The target was the cyclin-dependent kinases regulatory subunit.

Target sequence: MGQIQYSEKYFDDTYEYRHVVLPPEVAKLLPKNRLLSESEWRAIGVQQSRGWVHYAIHRPEPHIMLYRRPLNYQQNQEAAAAAAAQQMPAK

Starting minibinder sequence: SSEERILELYFKYKKEPLEFRKKKGLSKDFIDLFYGSYAAMVLSKSKKELEEKVNGLKKYFVRKAGKDSPKKAKYAAELAELILNAMLEMFENQ

Computed backbone of the complex, before any changes:
Amino acid sequence: MGQIQYSEKYFDDTYEYRHVVLPPEVAKLLPKNRLLSESEWRAIGVQQSRGWVHYAIHRPEPHIMLYRRPLNYQQNQEAAAAAAAQQMPAK
Amino acid sequence: SSEERILELYFKYKKEPLEFRKKKGLSKDFIDLFYGSYAAMVLSKSKKELEEKVNGLKKYFVRKAGKDSPKKAKYAAELAELILNAMLEMFENQ
Repeated sequence: MGQIQYSEKYFDDTYEYRHVVLPPEVAKLLPKNRLLSESEWRAIGVQQSRGWVHYAIHRPEPHIMLYRRPLNYQQNQEAAAAAAAQQMPAK
Repeated sequence: SSEERILELYFKYKKEPLEFRKKKGLSKDFIDLFYGSYAAMVLSKSKKELEEKVNGLKKYFVRKAGKDSPKKAKYAAELAELILNAMLEMFENQ
């Protein structure tokens, strides 16, 4: 059984990007011409950190899933968690 | 270059499944730039928006290539313009 392949990330001023290549066995599970939610692409076996959005379809190659998320997503999530913890009353 | 030839074949035929990332001689940067630019072509609502998005990706890849040499940065810029022109043509034909 082939493995799901994950590209390195690339960037612009707004987003980080990656593409994920599905083997045929997993590609059979894709709905036709439809972007998948996070729960849906996790259900077919794609394993990556939170925040990635299946944002576009390359019609000739739908098994190559195109993902993006906001720049510094993980850093911003860590900063938000730290800020929330700092706002909690000390006990 | 082999990247330019493959891009011409892709847009000339349009039906060929492009697992071009597996073809000999294609750089990872070309493949990434192509997919990012294709997504921009699909999502943009105007040529101006498409140009802005592809130029944002171009900036990243030119800077990345320039760490190696000015010659590679120049090539990356030329390739990005070829991709932009191809995406603009596809955008007009939607």

All structures and changes in binding described here were predicted, not measured.

The first candidate carried the binder substitutions F20K and L43D. Their predicted effect on binding was strongly unfavorable. L43, on helix 2, had rested against target Y55, while F20, on helix 1, had no consistent partner. The variant could not be placed reliably on the target. Aspartate was probably a poor replacement for leucine beside an aromatic ring, but either substitution could have been responsible. The starting design remained the parent sequence, the one on which the next candidate was built.

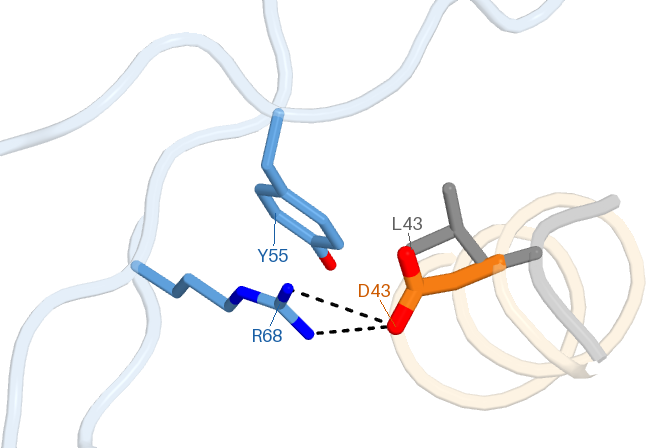
L43D near target Y55 and R68, with the old side chain in gray, the new one in orange and target residues in blue. Here and below, any dashes link polar atoms that lie close in one sampled model; a bond that most other predictions lack is treated as absent in the text.

For L57K, the model returned greatly impaired binding. From helix 3, L57 had nestled against target Y10 and Y17. The lysine only grazed target D12, and the binder sat in a different orientation. This suggested that a possible attraction to aspartate could not repay the loss of nonpolar contact with two tyrosines.

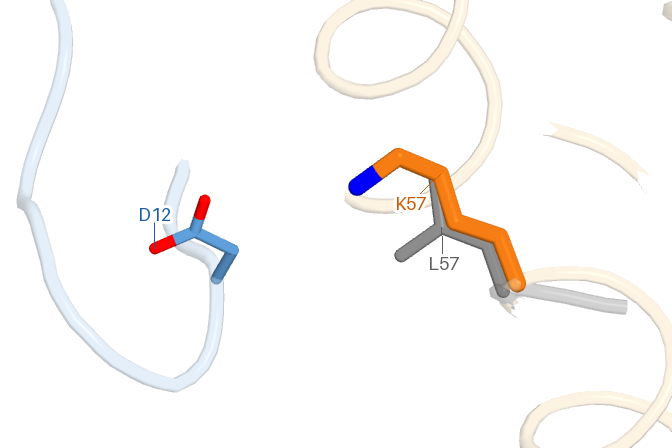
L57K near target D12, with the earlier binder superimposed on the new pose.

Versus the parent sequence, the L18H and L57Y variant was predicted to be a far weaker binder. No dependable complex emerged. L18 had made no regular contact with the target, whereas L57 had touched target Y10 and Y17. A tyrosine may have been too bulky for that spot, although histidine could also have disturbed helix 1.

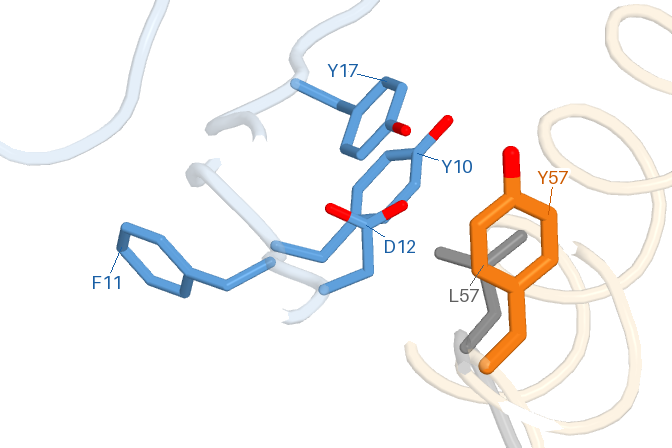
L57Y overlaid on the earlier pose, with target Y10, F11, D12 and Y17.

Together, G56A and L57A were a large computed loss for binding. G56 had only brushed target D12, and alanine there added a methyl group, while alanine at 57 removed most of the side chain that had reached the target's tyrosines. The binding orientation became uncertain, so lost packing was a plausible but unconfirmed explanation.

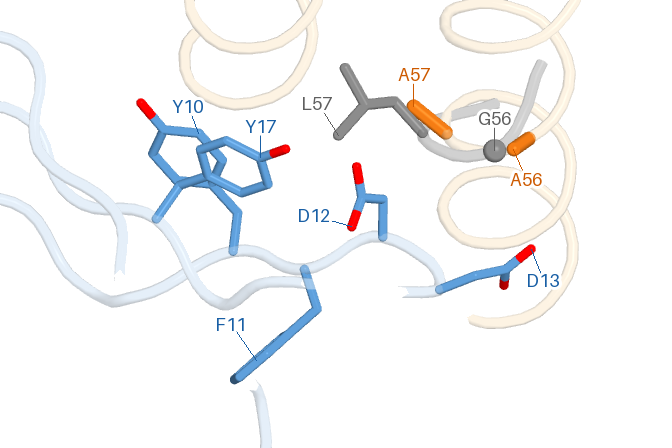
G56A and L57A with target Y10, F11, D12, D13 and Y17.

For this binder, F20R with Y38Q was predicted to hinder binding severely. Y38, on helix 2, had leaned on H58 in a target loop, and F20 had no lasting contact. Glutamine can form hydrogen bonds but offers no broad ring to lay against histidine. With two changes and no trustworthy complex, their effects could not be separated.

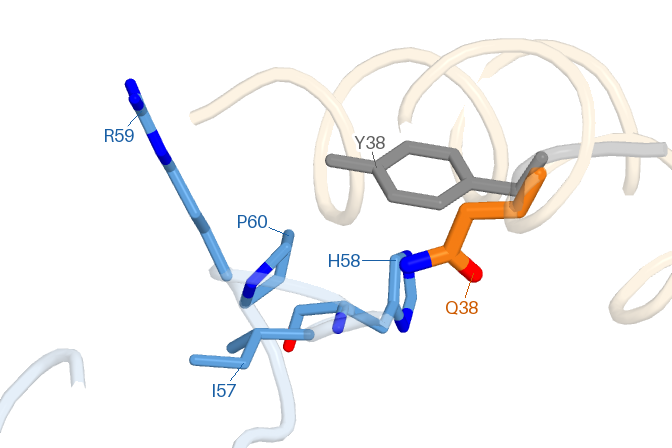
Y38Q overlaid on the earlier pose, with target I57, H58, R59 and P60.

The modelled effect of F34L with F61V was highly unfavorable. Binder F61 had pressed against target Y10, and F34 had just reached target H58. Both replacements were still hydrophobic, yet the variant found no convincing position on the target. Side-chain size or shape therefore seemed to matter in at least one of the two places.

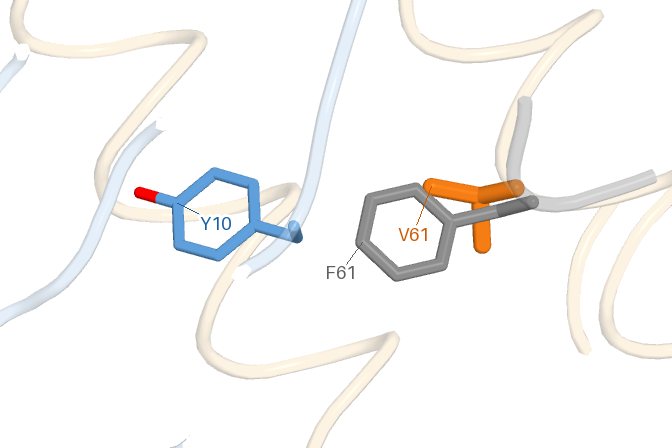
F61V overlaid on the earlier pose, with target Y10.

Modelling F34R with L43P gave sharply impaired binding, again without a well-defined complex. The pair replaced the ring near target H58 and the leucine against target Y55. Proline lacks the backbone hydrogen that a helix uses for bonding, so it may also have distorted helix 2. The starting design was still the parent sequence.

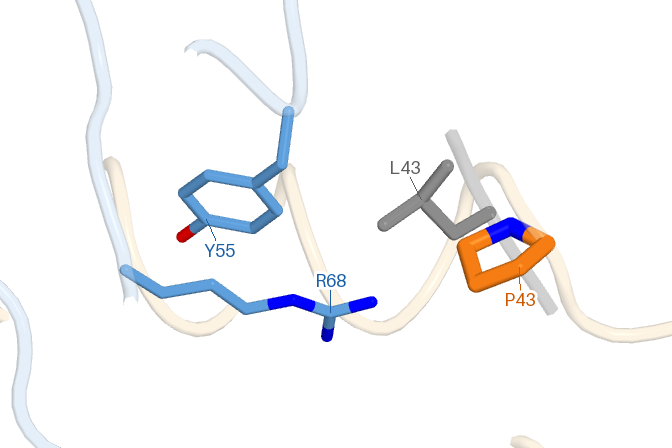
L43P overlaid on the earlier pose, with target Y55 and R68.

Compared with the parent sequence, the E92D variant was expected to be the stronger binder. The substitution shortened an acidic side chain on helix 4 by one carbon. Neither residue made sustained contact with the target, so the contacts did not explain the gain. E92D was carried forward.

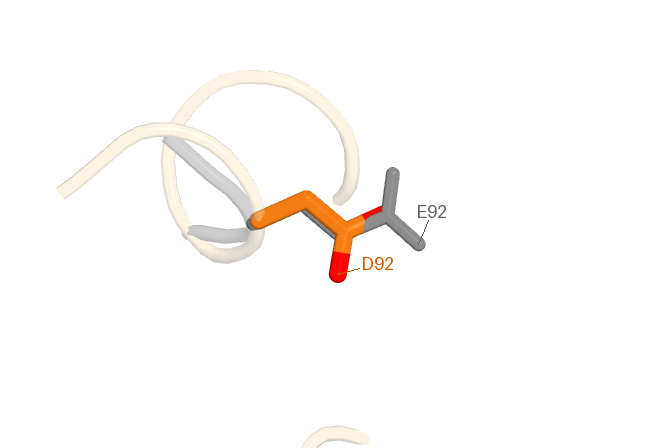
E92D, with no target residue near enough to be drawn.

D32H with Y35I was a predicted gain for binding. On helix 2, H32 stayed against target Y10, though the backbone hydrogen bonds from binder positions 32 and 36 to that tyrosine disappeared. I35 kept the contacts with target strand residues H19 and L66, but gave up those with target H58 and I64 and a hydrogen bond to target E61.

Elsewhere, the binder's own Y10 and F11 came to rest on target E61, and binder Y38 reached target P60. A smaller residue at 35 may have let the binder settle toward this loop, but neither substitution could be credited alone. Both joined E92D in the parent sequence.

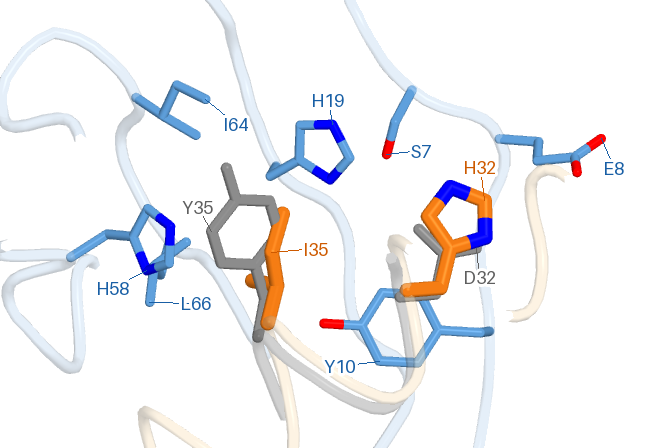
D32H and Y35I with target S7, E8, Y10, H19, H58, I64 and L66.

In this binder, L57A alone greatly hindered modelled binding. Leucine had fitted against target Y10, D12 and Y17, whereas alanine merely skimmed target F11 and D12. Because alanine introduced neither charge nor bulk, the result pointed to the leucine's packing itself as important. The parent sequence kept L57.

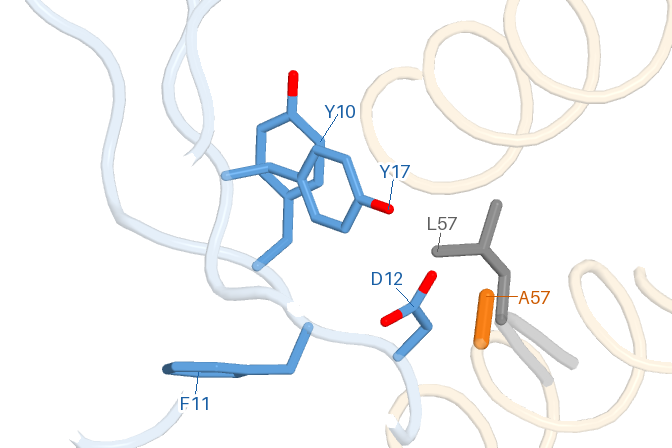
L57A with target Y10, F11, D12 and Y17.

The computed effect of I35Y with L43Q was unfavorable. Y35 regained target H58 and I64. Q43 stayed against target Y55 and hydrogen-bonded to its backbone, but lost the leucine's contact with target A56. On helix 3, binder Y60 picked up target D12, while L57, Y60 and F61 all let go of target Y10. Losing that cluster probably outweighed the new contacts, and the pair was dropped.

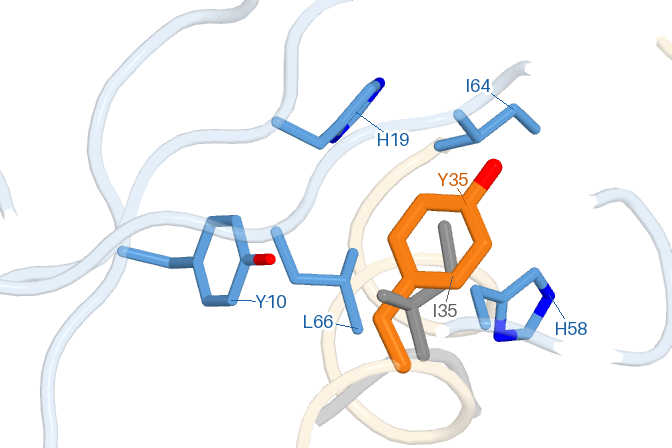
I35Y with target Y10, H19, H58, I64 and L66.

For L57Y with Y60L, the model reported much poorer binding. Y57 held only target D12, losing both target tyrosines, and L60 kept neither of the contacts that Y60 had made with target Y10 and F11. Binder F61 also left target Y10, and the salt bridge from binder K59 to target D13 broke. Exchanging the places of a leucine and a tyrosine preserved composition but apparently spoiled the fit of helix 3.

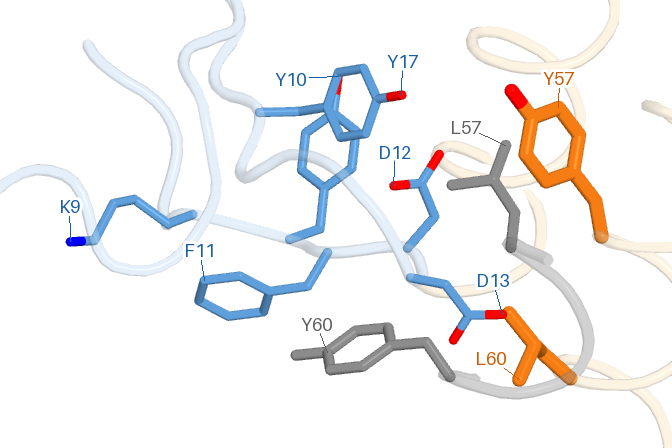
L57Y and Y60L with target K9, Y10, F11, D12, D13 and Y17.

Against the parent sequence, the binder carrying Y10S was predicted to bind far more weakly. This helix 1 tyrosine had hydrogen-bonded to target H58 and E61 while lying against the latter. Serine retained a hydroxyl but was presumably too short to deliver it, and made no persistent contact. Binder F11 lost target E61 as well, and a new salt bridge from binder K64 to target E8 did not compensate.

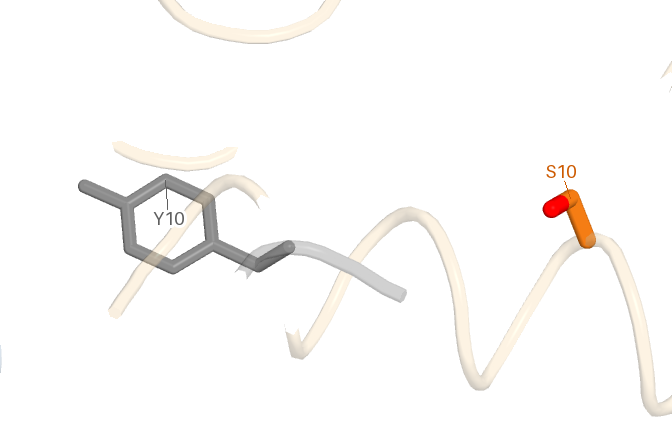
Binder Y10S, with the earlier binder superimposed on the new pose and no target residue near enough to be drawn.

On its own, I35Y was roughly binding-neutral in the model. Tyrosine kept target H19 and L66, added target H58 and I64, and hydrogen-bonded to target E61, yet the wider contact brought no clear advantage, so I35 stayed. By inference, L43Q had been the costly half of its pairing with I35Y. The result also cast doubt on whether the smaller residue at 35 explained the gain from D32H with Y35I.

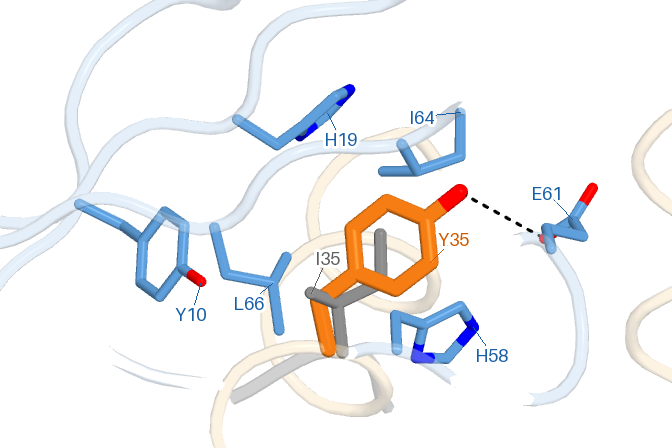
I35Y with target Y10, H19, H58, E61, I64 and L66.

For this binder, F34N was expected to hinder binding. In the parent sequence, F34 lay against target H58. The smaller, polar asparagine lost that contact, and binder Y10 no longer packed against target E61. The phenylalanine may thus have both covered the histidine and helped keep helix 1 seated on the same loop. It was retained.

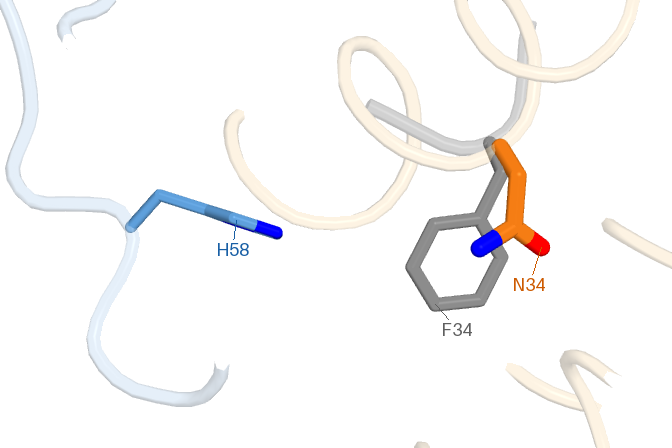
F34N with target H58.

The predicted effect of Y38F was strongly unfavorable. Tyrosine had spanned target H58, R59 and P60, but phenylalanine touched only P60. The two side chains differ by just a hydroxyl, and no hydrogen bond to the target had been evident for it. It may have extended or positioned the ring along the loop, though the contacts only partly explained so large a loss.

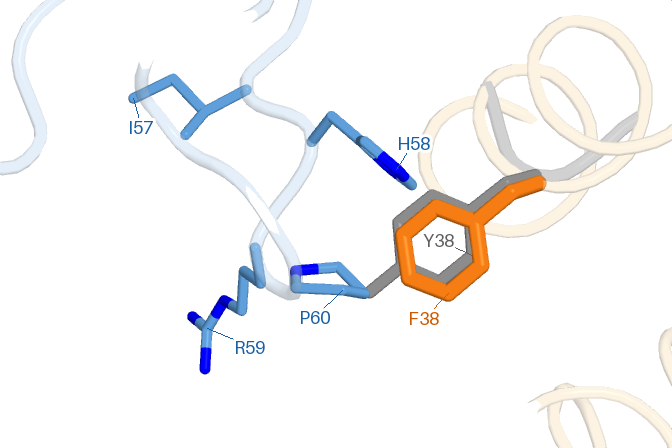
Y38F with target I57, H58, R59 and P60, the earlier binder superimposed on the new pose.

Modelling K14R with L57E yielded greatly impaired binding. On helix 1, R14 preserved the lysine's salt bridge to target E61 and added packing against it. E57, however, lost target Y10 and Y17 and put a negative charge close to target D12. Repulsion and lost nonpolar contact made L57E the likelier cause, although K14R was not examined alone.

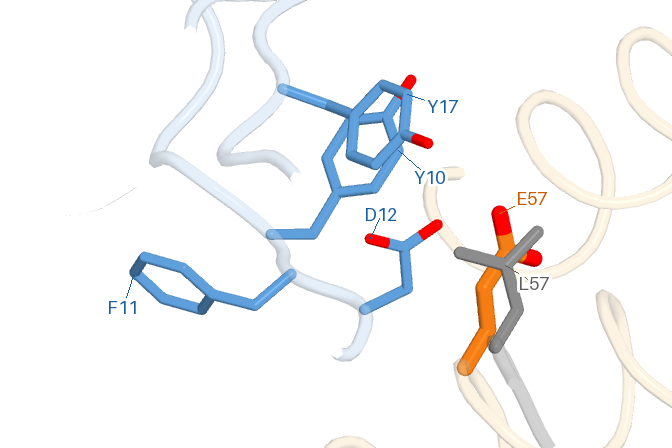
L57E with target Y10, F11, D12 and Y17.

Relative to the parent sequence, the binder with Y10H and K28Y was computed to be much weaker, and its placement on the target was unresolved. K28 had no regular partner, while binder Y10 had hydrogen-bonded to target H58 and E61. Histidine, like serine, may have lacked the reach for those bonds, but a contribution from K28Y could not be excluded. Neither was kept.

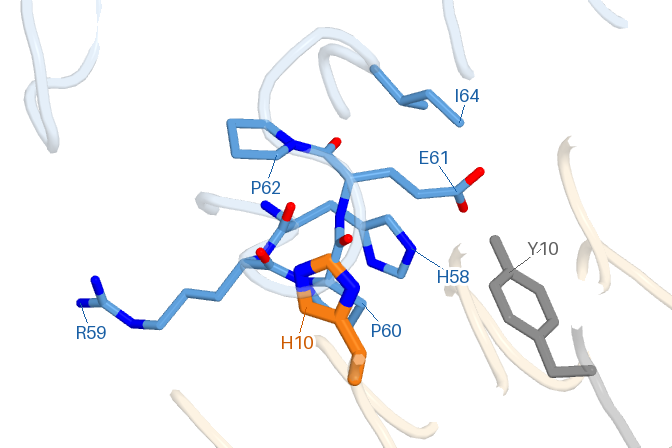
Binder Y10H overlaid on the earlier pose, with target H58, R59, P60, E61, P62 and I64.

P17V with H32G was a gain for predicted binding. Position 17, on helix 1, made no consistent target contact as either residue. G32 gave up the histidine's packing against target Y10 and only brushed target Y10 and H19, while binder D29 gained contact with target E8. Removing proline may have steadied helix 1, or glycine may have let helix 2 approach differently, but the candidate did not distinguish these possibilities. Both substitutions were kept.

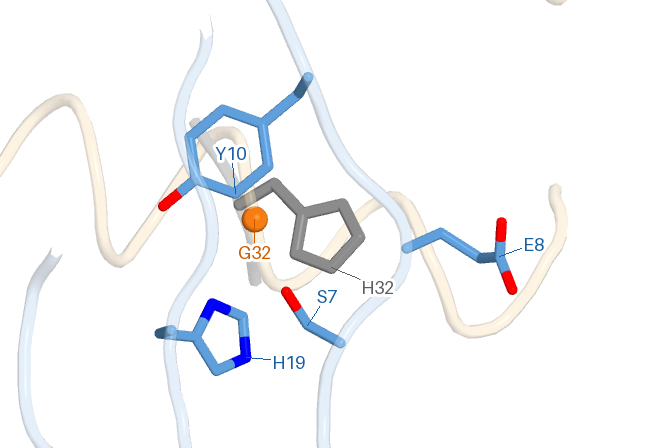
H32G with target S7, E8, Y10 and H19.

That candidate was the best overall. It differed from the start by P17V, D32G, Y35I and E92D, and was predicted to bind far better, with a confidently modelled interface.

Final sequence: SSEERILELYFKYKKEVLEFRKKKGLSKDFIGLFIGSYAAMVLSKSKKELEEKVNGLKKYFVRKAGKDSPKKAKYAAELAELILNAMLEMFDNQ

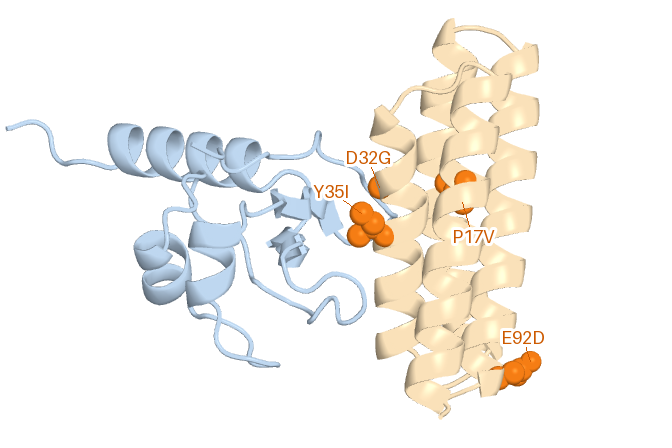
The final complex, with the target in pale blue, the binder in pale orange and side chains that differ from the start as orange spheres.

Taken together, the predictions favored a binder that held two regions of the target. At the aromatic patch formed by target Y10, F11 and Y17, they favored binder L57, Y60 and F61 on helix 3, with K59 pairing with target D13 alongside. Position 57 appeared to need a medium-sized nonpolar side chain: alanine and lysine each fared far worse, as did candidates containing tyrosine or glutamate there.

At the target loop from H58 to E61, the predictions favored tyrosines at binder positions 10 and 38, the first for its hydrogen bonds and the second in a role that even phenylalanine did not fill. Phenylalanine was preferred to asparagine at 34. Binder L7 and F11 added packing against target P60, and K14 supplied a positive charge for target E61. Nearby, binder A39 and L43 covered target Y55, and every candidate that replaced this leucine did worse, though each carried a second change.

Binder position 35 accepted isoleucine or tyrosine, and position 32 could do without a side chain, at least alongside P17V. The predictions argued against trimming the aromatic contact residues, placing charge at 57, or trading established packing for an extra hydrogen bond or salt bridge.